Designing a minibinder against ribosome-binding factor A

The target is ribosome-binding factor A from an unclassified actinomycete, or possibly one domain of it. The binding site lies mainly on helices and an adjoining loop, where nonpolar side chains sit among charged ones. The binder is a helical protein of 94 residues.

Target sequence: MAPDLAVRQEFLKTLEGKLEVAAINNPKAISSWKLSSSLDYVTIMCTEESLSEPLIEHIATSVTRLLGVGKRLNMVDRALRAVTVECLPEAGNSVLLRRVYAVD

Starting binder: SKKYTKEEEKKAQEKLDKLVKINPKFRILLLNLFVSVEDKMSDPNYEFTDESLEEVIKEARKIVKKAPDIPKEDYEDVTDYMAYQFFQEIKASR

Predicted complex (target, then binder):
């Protein structure tokens, strides 16, 4: 079934664009981000000095909404139940924040 | 306010699934609609009222009507449903 190739690319482009806008708008707090290929794990490279739980919660909520829309439109695997959002420091190995969000 | 029953939601989702298989452009239009609606509602002064819901539905209909590849008569009820769903989802997570 190939009718959804352009649609799958458009969804991924939209989700990545949302993360990129968040990073551009918060350059002191977010240096980069990564998204797993299964769309169930988002890693945000953060600074400890500028870590903002409300900012991360806002980003996670926005990602979660878009993933839910993707499921309704059959652009995202409907078996996806949750996304993990974690913040890692630019240096070191400790996890600054990690939370799991339900994807409806 | 109760816009859709559980039975109506199930039927609307089933119809959505059929329409997006037939017309992949409709799927893209709905994704773009969601992005537009979320951007508008990101204003902290935005009020979630019956009036603002009606405005979102009206805008959704305009977007679908302007798409020359989509015969609107079969798509309008699903368009209304998806606009309603987007509105409620954003409201609930604000």
């Amino acid at each position: 079934m190939a009718p959804d190739l352009a649609v799958r690319q458009e969804f991924l482009k939209t989700l990545e664009g949302k993360l990129e806008v968040a990073a551009i708008n918060n350059p002191k707090a977010i240096s980069s981000w990564k998204l797993s290929s299964s769309l169930d794990y988002v890693t945000i490279m953060c600074t400890e000095e500028s870590l903002s739980e409300p900012l991360i919660e806002h980003i996670a909520t926005s990602v979660t909404r878009l993933l839910g829309v993707g499921k309704r439109l059959n652009m995202v695997d409907r078996a996806l139940r949750a996304v993990t959002v974690e913040c890692l420091p630019e240096a070191g190995n400790s996890v600054l924040l990690r939370r799991v969000y339900a994807v409806d | 306010s109760k816009k859709y029953t559980k039975e109506e939601e199930k039927k609307a989702q089933e119809k959505l699934d059929k329409l997006v298989k037939i017309n992949p452009k409709f799927r893209i239009l709905l994704l773009n609609l969601f992005v537009s609606v979320e951007d508008k509602m990101s204003d902290p002064n935005y009020e979630f009222t019956d009036e603002s819901l009606e405005e979102v539905i009206k805008e959704a209909r305009k977007i679908v009507k302007k798409a020359p590849d989509i015969p609107k008569e079969d798509y309008e009820d699903v368009t209304d449903y998806m606009a309603y769903q987007f509105f409620q989802e954003i409201k609930a997570s604000r």

On the target, Val7, Phe11, Thr14, Leu66, Val69, Leu73 and Met75 offer packing surface, while Glu10, Lys18, Arg65, Arg72 and Arg78 supply charge. All structures here are computed, and each change's effect is inferred from how a prediction rates the interface, not from measurement. Changes are always in the binder, and each mutant is made from and compared with the working design, the best so far.

1. What does p.Asn45Glu + p.Asp80Glu do, given that neither Asn45, in a loop, nor Asp80, in helix 4, steadily touches the target? The pair is predicted to be helpful, and this mutant becomes the working design. Neither glutamate makes a steady contact, and binder Arg27 stops packing on target Leu73 and Met75, so the contacts do not explain the gain.

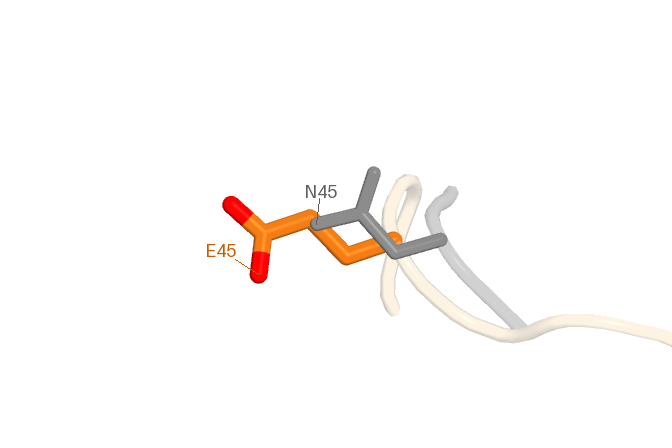
The p.Asn45Glu change, with no target residue near enough to draw; in close-ups, old side chains are gray, new ones orange and target residues blue. Dashes in these pictures mark polar contacts in a single prediction; some don't hold up in repeat predictions, and the text doesn't count them.

2. Phe86 in helix 4 packs against target Val69, while the terminal Arg94 has no steady partner. How does p.Phe86Leu + p.Arg94Gln fare? Predicted binding is reduced. Leu86 only grazes target Val69 and Arg72, and Gln94 stays free. The smaller side chain probably covers Val69 less well, a loss that a new salt bridge from binder Asp39 to target Lys18 does not appear to offset.

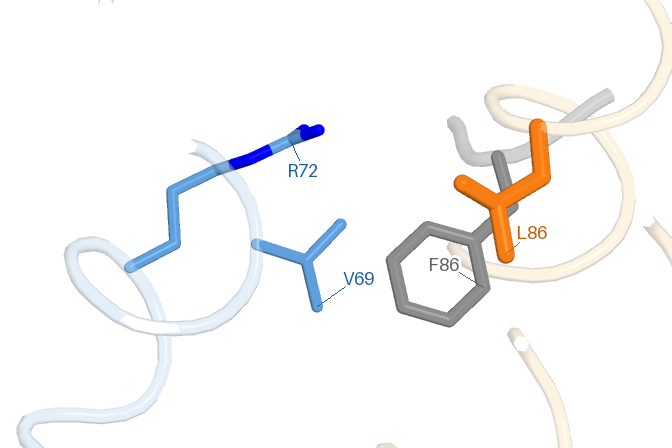
The p.Phe86Leu change beside target Val69 and Arg72.

3. Loop residue Glu38 forms salt bridges with target Lys18 and Arg65 and a hydrogen bond with Ser62, while Glu89 in helix 4 pairs with target Arg72. What follows from p.Glu38Arg + p.Glu89Asp? The combination is predicted to be very harmful. The binder cannot be placed with confidence, so its new contacts are unknown. Repulsion is a reasonable suspect, since Arg38 brings positive charge to a positive patch, whereas Asp89 keeps the original charge.

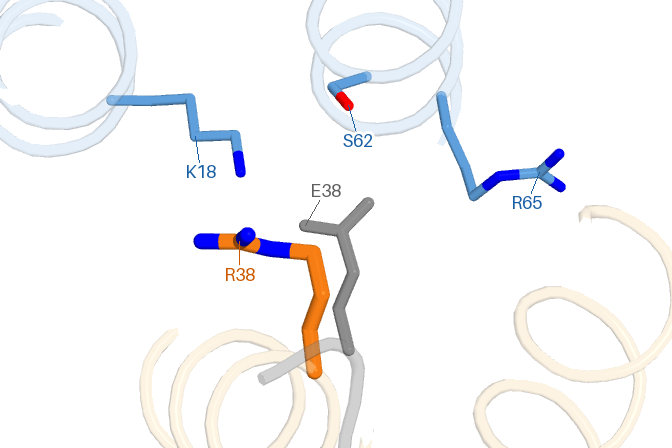
The p.Glu38Arg change with target Lys18, Ser62 and Arg65.

4. In helix 2, Ile28 rests on target Val7 and Glu10, and Phe34 on target Arg65, Leu66 and Val69. With Glu89 again starting out paired to target Arg72, what is the effect of p.Ile28Ala + p.Phe34Val + p.Glu89Asp? Predicted binding is essentially unchanged, and the working design stays. Ala28 hardly reaches Glu10, Val34 keeps only Val69, and Asp89 preserves the salt bridge. New contacts may compensate, as binder Arg27, Glu38 and Asp39 engage target Met75, Ser62 and Lys18, respectively.

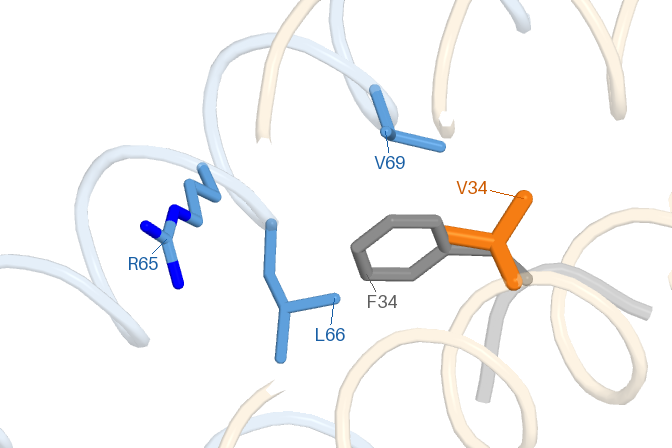
The p.Phe34Val change with target Arg65, Leu66 and Val69.

5. Arg27 in helix 2 forms a salt bridge with target Asp4, packs on Val7 and hydrogen-bonds to the backbone of Asn74. What happens when it changes along with Phe34, which covers target Arg65, Leu66 and Val69, in p.Arg27Met + p.Phe34Leu? Predicted binding is greatly reduced. Met27 lies against target Val7, Asn74 and Met75 but makes neither polar link, and Leu34 loses Arg65. Since the previous mutant tolerates a smaller residue at 34, losing the arginine is the likelier cause.

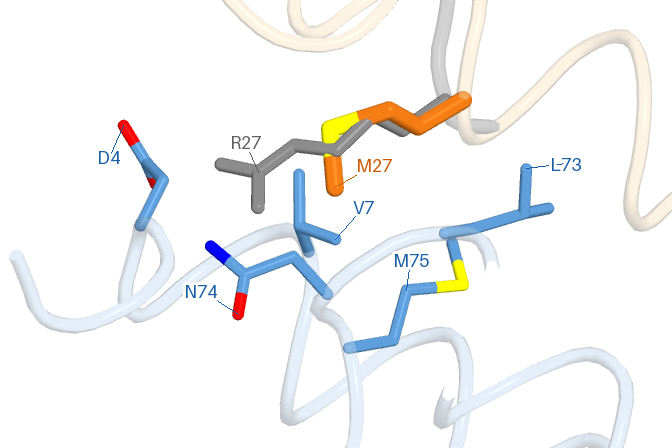
The p.Arg27Met change among target Asp4, Val7, Leu73, Asn74 and Met75.

6. Starting from those same contacts, how does p.Arg27Glu + p.Phe34Ala compare? It is predicted to be strongly harmful. Glu27 packs on target Val7 and Met75, and Ala34 touches only Val69. An acid cannot replace the bridge to target Asp4 and may be repelled by it, although the thinner packing at 34 could contribute too.

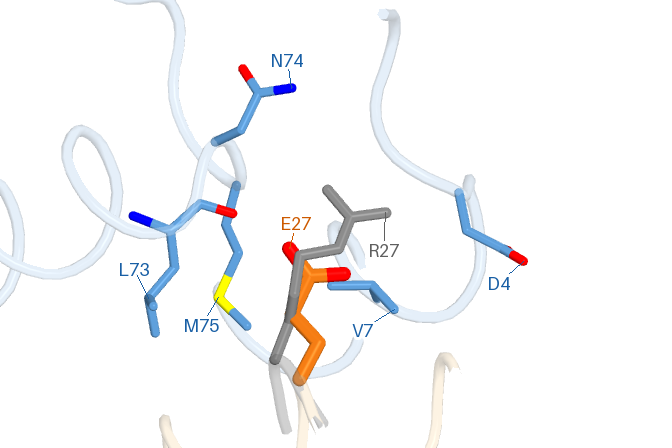
The p.Arg27Glu change with target Asp4, Val7, Leu73, Asn74 and Met75.

7. Leu31 in helix 2 sits against target Phe11, Thr14 and Met75, a turn away from Arg27 and its links to target Asp4, Val7 and Asn74. What does p.Arg27His + p.Leu31Met bring? Predicted binding is much reduced. His27 packs on target Val7, Leu73 and Met75 and hydrogen-bonds to the Leu73 backbone, while Met31 keeps the leucine's partners and adds Leu66. The extra packing may not repay the lost salt bridge, which a short, mostly neutral histidine is poorly suited to make.

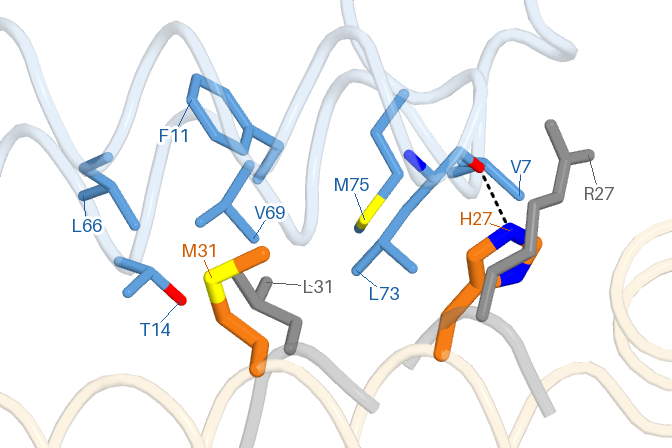
The p.Leu31Met and p.Arg27His changes with target Val7, Phe11, Thr14, Leu66, Val69, Leu73 and Met75.

8. What about p.Leu31Met + p.Glu38Lys, which replaces the leucine on target Phe11, Thr14 and Met75 and the glutamate on target Lys18, Ser62 and Arg65? This pair is predicted to be very harmful. The binder shifts: Met31 now meets target Val7 and Met75, Lys38 pairs with target Glu10, and binder Ser93 loses its hydrogen bond to target Arg65. The lysine plausibly abandons the basic patch for an acidic partner, pulling the interface out of register.

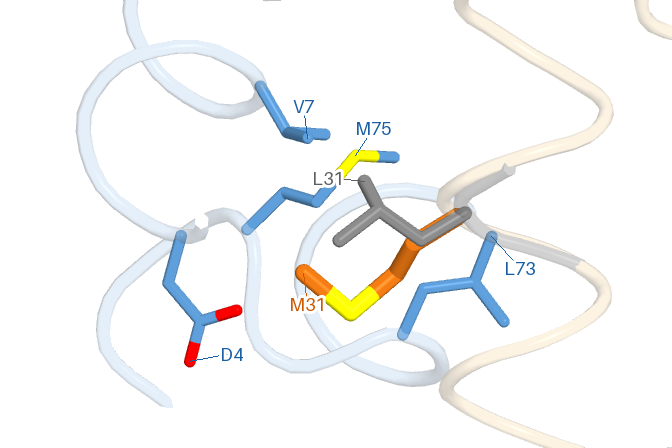
The p.Leu31Met change near target Asp4, Val7, Leu73 and Met75, with the old binder laid onto the new pose.

9. Leu30 in helix 2 packs on target Leu73, while Arg27 bridges to target Asp4 and Glu38 to target Lys18 and Arg65. Where does p.Arg27Glu + p.Leu30Arg + p.Glu38Arg lead? Predicted binding is sharply reduced, and no reliable arrangement of the complex emerges. Both charge reversals would bring like charges together, and Arg30 would set a charge against nonpolar surface. Any of these could be responsible.

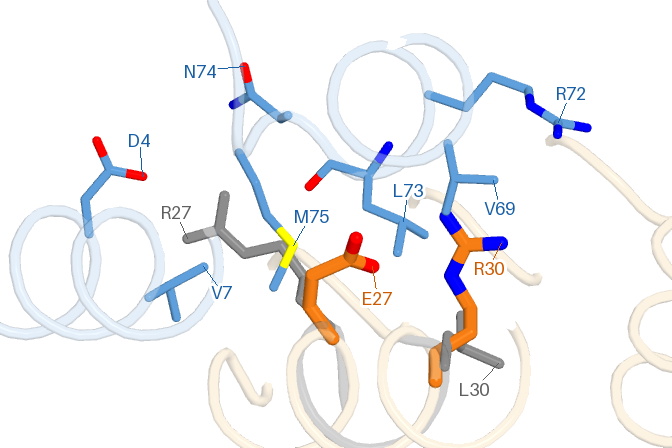
The p.Arg27Glu and p.Leu30Arg changes, overlaid on the earlier pose, with target Asp4, Val7, Val69, Arg72, Leu73, Asn74 and Met75.

10. Leu30, Leu31 and Phe34 form the nonpolar face of helix 2, covering target residues that include Leu73, Phe11 and Val69, respectively. What is the result of p.Leu30Ala + p.Leu31Arg + p.Phe34Glu? The set is predicted to be severely harmful. The binder's position becomes uncertain, probably because alanine removes packing while the charged replacements would have to shed water to lie on this surface.

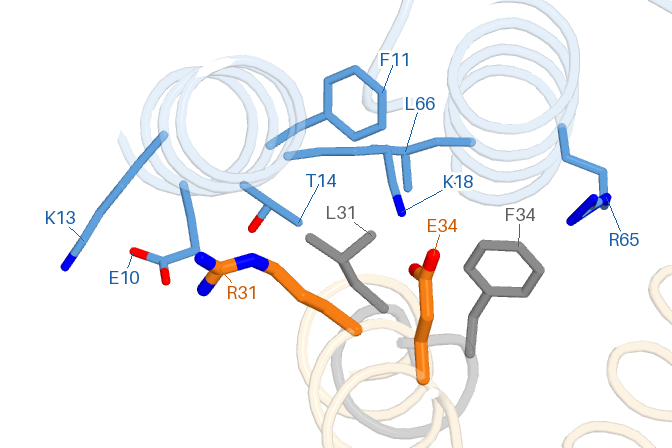
The p.Leu31Arg and p.Phe34Glu changes, overlaid on the earlier pose, with target Glu10, Phe11, Lys13, Thr14, Lys18, Arg65 and Leu66.

11. How does p.Leu31Thr + p.Phe34Trp + p.Glu38Asp perform, altering the residues that meet target Phe11, Thr14 and Met75 (position 31), Arg65, Leu66 and Val69 (34), and Lys18, Ser62 and Arg65 (38)? Predicted binding is heavily reduced. Trp34 retains the phenylalanine's partners, but Thr31 touches only Phe11 and Asp38 reaches only Arg65. A small, polar threonine may underfill the leucine's place, though the other changes cannot be cleared.

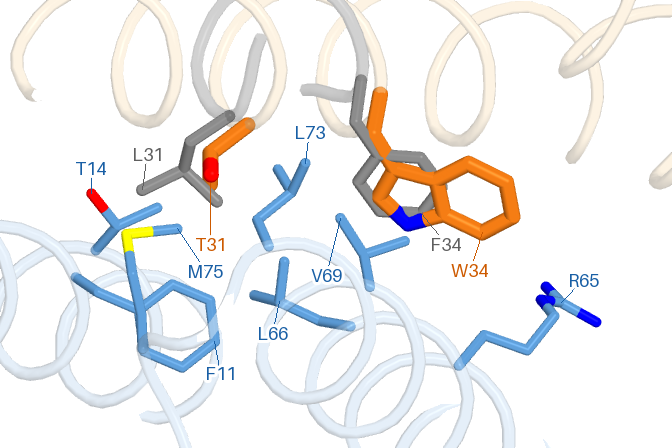
The p.Leu31Thr and p.Phe34Trp changes with target Phe11, Thr14, Arg65, Leu66, Val69, Leu73 and Met75.

12. With Leu31 on target Phe11, Thr14 and Met75, and Phe34 on target Arg65, Leu66 and Val69, what comes of moving the aromatic ring through p.Leu31Phe + p.Phe34Thr? The exchange is predicted to be very harmful. Phe31 keeps the old partners and adds Leu66, while Thr34 holds only Val69. Valine at 34 has the same limited reach in mutant 4, so contacts alone do not explain the drop. Threonine's polarity or the ring's shape might.

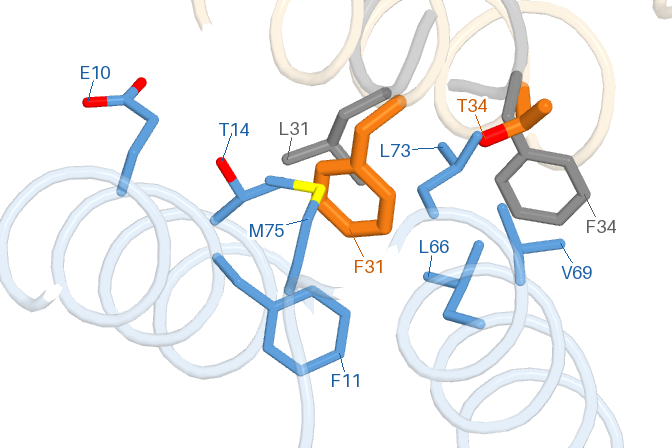
The p.Leu31Phe and p.Phe34Thr changes with target Glu10, Phe11, Thr14, Leu66, Val69, Leu73 and Met75.

13. Ile28 packs on target Val7 and Glu10, Glu38 engages target Lys18, Ser62 and Arg65, and Glu89 pairs with target Arg72. What does p.Ile28Leu + p.Glu38Pro + p.Glu89Asp do? Predicted binding is improved, and all three changes pass into the working design. Leu28 packs on Glu10, Asp89 keeps the bridge to Arg72, and Pro38 has no steady contact. The binder shifts, so that its Arg27 pairs with target Glu10 and packs on Met75, and its Gln13 hydrogen-bonds to the backbone of target Arg72. Binder Phe34 leaves target Arg65 and Leu66, and Phe86 leaves Val69. Proline may shape the loop to favor this seating, but no change is isolated. The Glu38 bridges appear dispensable here.

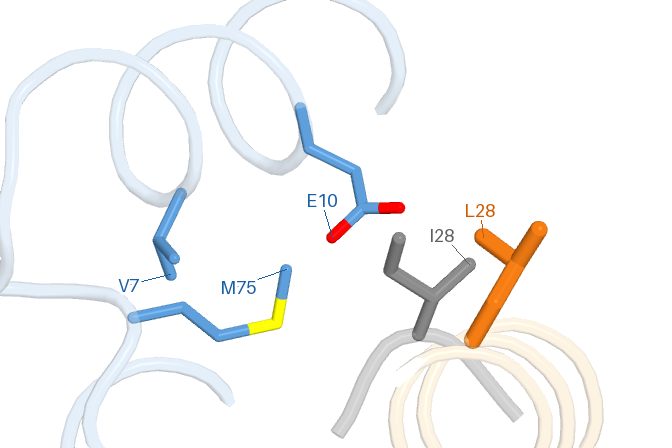
The p.Ile28Leu change with target Val7, Glu10 and Met75.

14. In helix 1, Gln13 now bonds to the backbone of target Arg72, and Leu16 brushes target Arg72 and Leu73. What is the effect of p.Gln13Ser + p.Leu16Ile? Predicted binding is greatly reduced, and the model cannot settle on a placement. Serine is probably too short for the hydrogen bond, and the beta-branched isoleucine may disturb the helix or its packing.

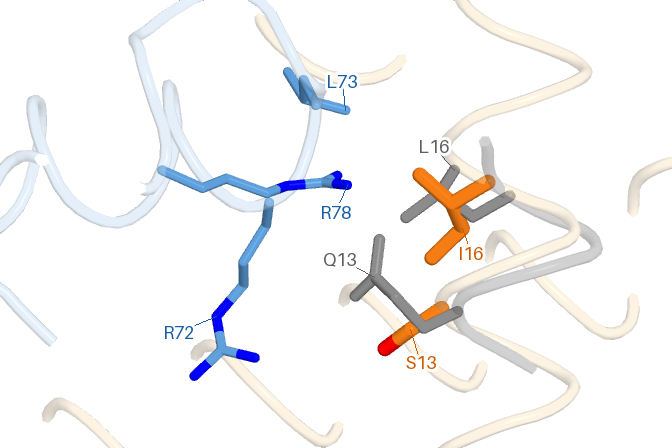
The p.Gln13Ser and p.Leu16Ile changes, overlaid on the earlier pose, with target Arg72, Leu73 and Arg78.

15. Neither Asn32 in helix 2 nor loop residue Glu47 steadily touches the target. How does p.Asn32Lys + p.Glu47Gly fare? It is predicted to be harmful. The new residues also lack steady contacts, but binder Ser36, Val37 and Met82 lose their contacts with target Lys18, Arg65 and Arg72, respectively, while Phe86 regains Val69. The effect seems indirect, perhaps arising from added positive charge or a looser loop.

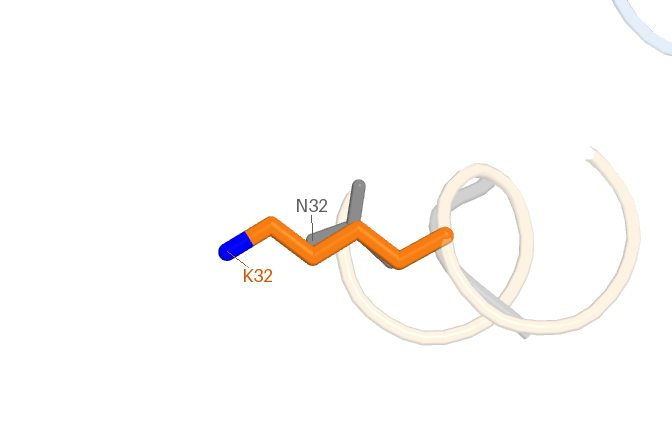
The p.Asn32Lys change, with no target residue close enough to show.

16. Leu28 rests on target Glu10, and Met82 in helix 4 spans target Val69, Arg72 and Leu73. What follows from p.Leu28Lys + p.Met82Tyr? Predicted binding is much reduced. Despite its opposite charge, Lys28 scarcely meets Glu10, and Tyr82 packs only on Leu73. Binder Phe34 also loses target Val69, and Ser36 loses Lys18. A rigid ring may fit this spot less well than flexible methionine.

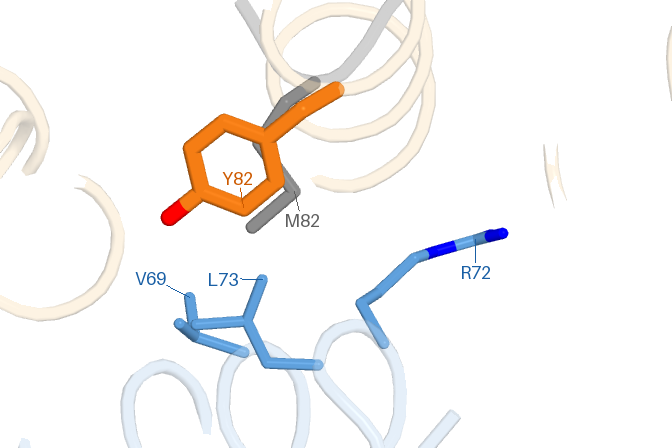
The p.Met82Tyr change with target Val69, Arg72 and Leu73.

17. What happens with p.Leu16Arg + p.Ser52Gln, where Leu16 lightly touches target Arg72 and Leu73, and Ser52 in helix 3 has no steady target contact? The pair is predicted to be strongly harmful, leaving no trustworthy model of the complex. Arg16 could be repelled by Arg72. Taken with mutant 14, however, the result may instead mean that this position needs leucine's particular shape.

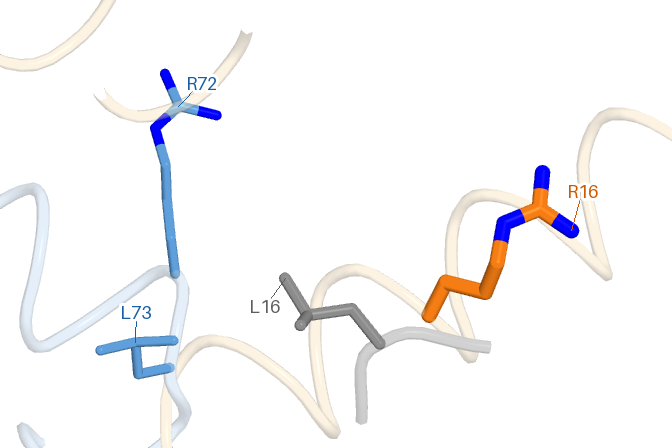
The p.Leu16Arg change, overlaid on the earlier pose, with target Arg72 and Leu73.

18. Val20 in helix 1 packs on target Leu73, Leu28 packs on target Glu10, and Pro38 is free. How does p.Val20Arg + p.Leu28Ile + p.Pro38Glu, which restores two starting residues, compare? Predicted binding is reduced. The binder shifts, with Ile28 regaining target Val7 and Glu38 bridging to Lys18 and Arg65. Arg20 packs on target Arg72 and Leu73 and bonds to the Arg72 backbone, but lies close to the like-charged Arg78. Binder Gln13 loses its hydrogen bond, Asp17 loses its bridge to target Arg78, and Arg27 trades target Glu10 for Asp4. Repulsion and the altered seating may both contribute.

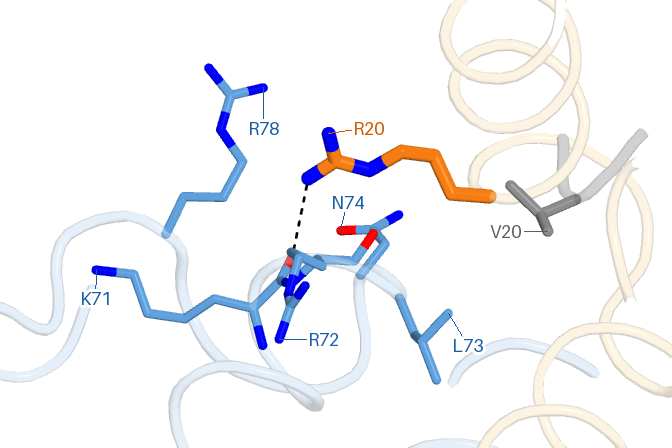
The p.Val20Arg change with target Lys71, Arg72, Leu73, Asn74 and Arg78, the old binder laid onto the new pose.

19. With Leu28 on target Glu10 and Asn32 lacking a steady partner, what does p.Leu28Ile + p.Asn32Lys do? It is predicted to be very harmful. Ile28 still packs on Glu10 and Lys32 stays free, yet binder Arg27 loses its bridge to Glu10. Binder Ser36 and Val37 release target Lys18 and Arg65, as in mutant 15, which hints that the shared lysine unsettles that loop. The larger drop here may reflect isoleucine's effect on the neighboring arginine.

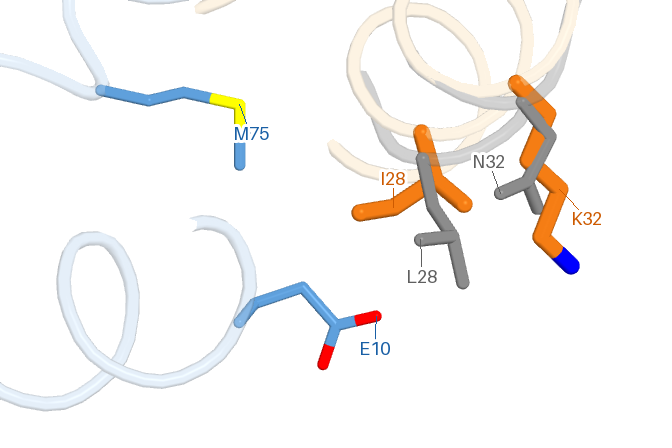
The p.Leu28Ile and p.Asn32Lys changes with target Glu10 and Met75.

The best design overall is mutant 13, which carries p.Ile28Leu + p.Glu38Pro + p.Asn45Glu + p.Asp80Glu + p.Glu89Asp. Its predicted binding is greatly improved over the start, and its interface is modelled with confidence.

Final binder: SKKYTKEEEKKAQEKLDKLVKINPKFRLLLLNLFVSVPDKMSDPEYEFTDESLEEVIKEARKIVKKAPDIPKEDYEDVTEYMAYQFFQDIKASR

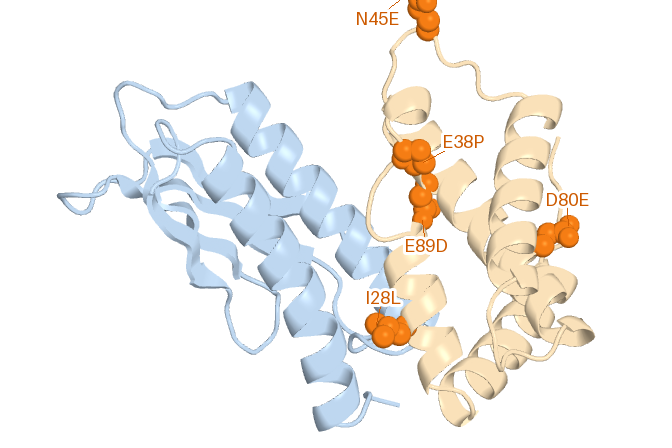
The whole final complex, with the target pale blue, the binder pale orange and side chains that differ from the start as orange spheres.

The predictions favor a nonpolar center with well-matched polar edges, although every mutant combines changes, so single-position preferences remain inferences. At the center, binder Leu31 covers target Phe11, Thr14, Leu73 and Met75, and every mutant replacing it fares much worse. Binder Val20 and Leu30 pack on target Leu73, and flexible Met82 spans target Val69, Arg72 and Leu73. Position 34 suits a nonpolar side chain against target Val69, though not necessarily a large one.

At the edges, the predictions favor binder Arg27 paired with a target acid, finally Glu10, with Leu28 beside it. Target Arg72 takes hydrogen bonds from binder Gln13 and Gln85 and a salt bridge from an acid at 89, while target Arg78 pairs with binder Asp17. With proline at 38, binder Val35, Ser36 and Val37 engage target Lys18, Leu66 and Arg65. The predictions disfavor positive charge at binder positions 16, 20, 32 and 38, charges on the nonpolar face of helix 2, and replacing Arg27 or Leu31, even when the substitute touches more of the target.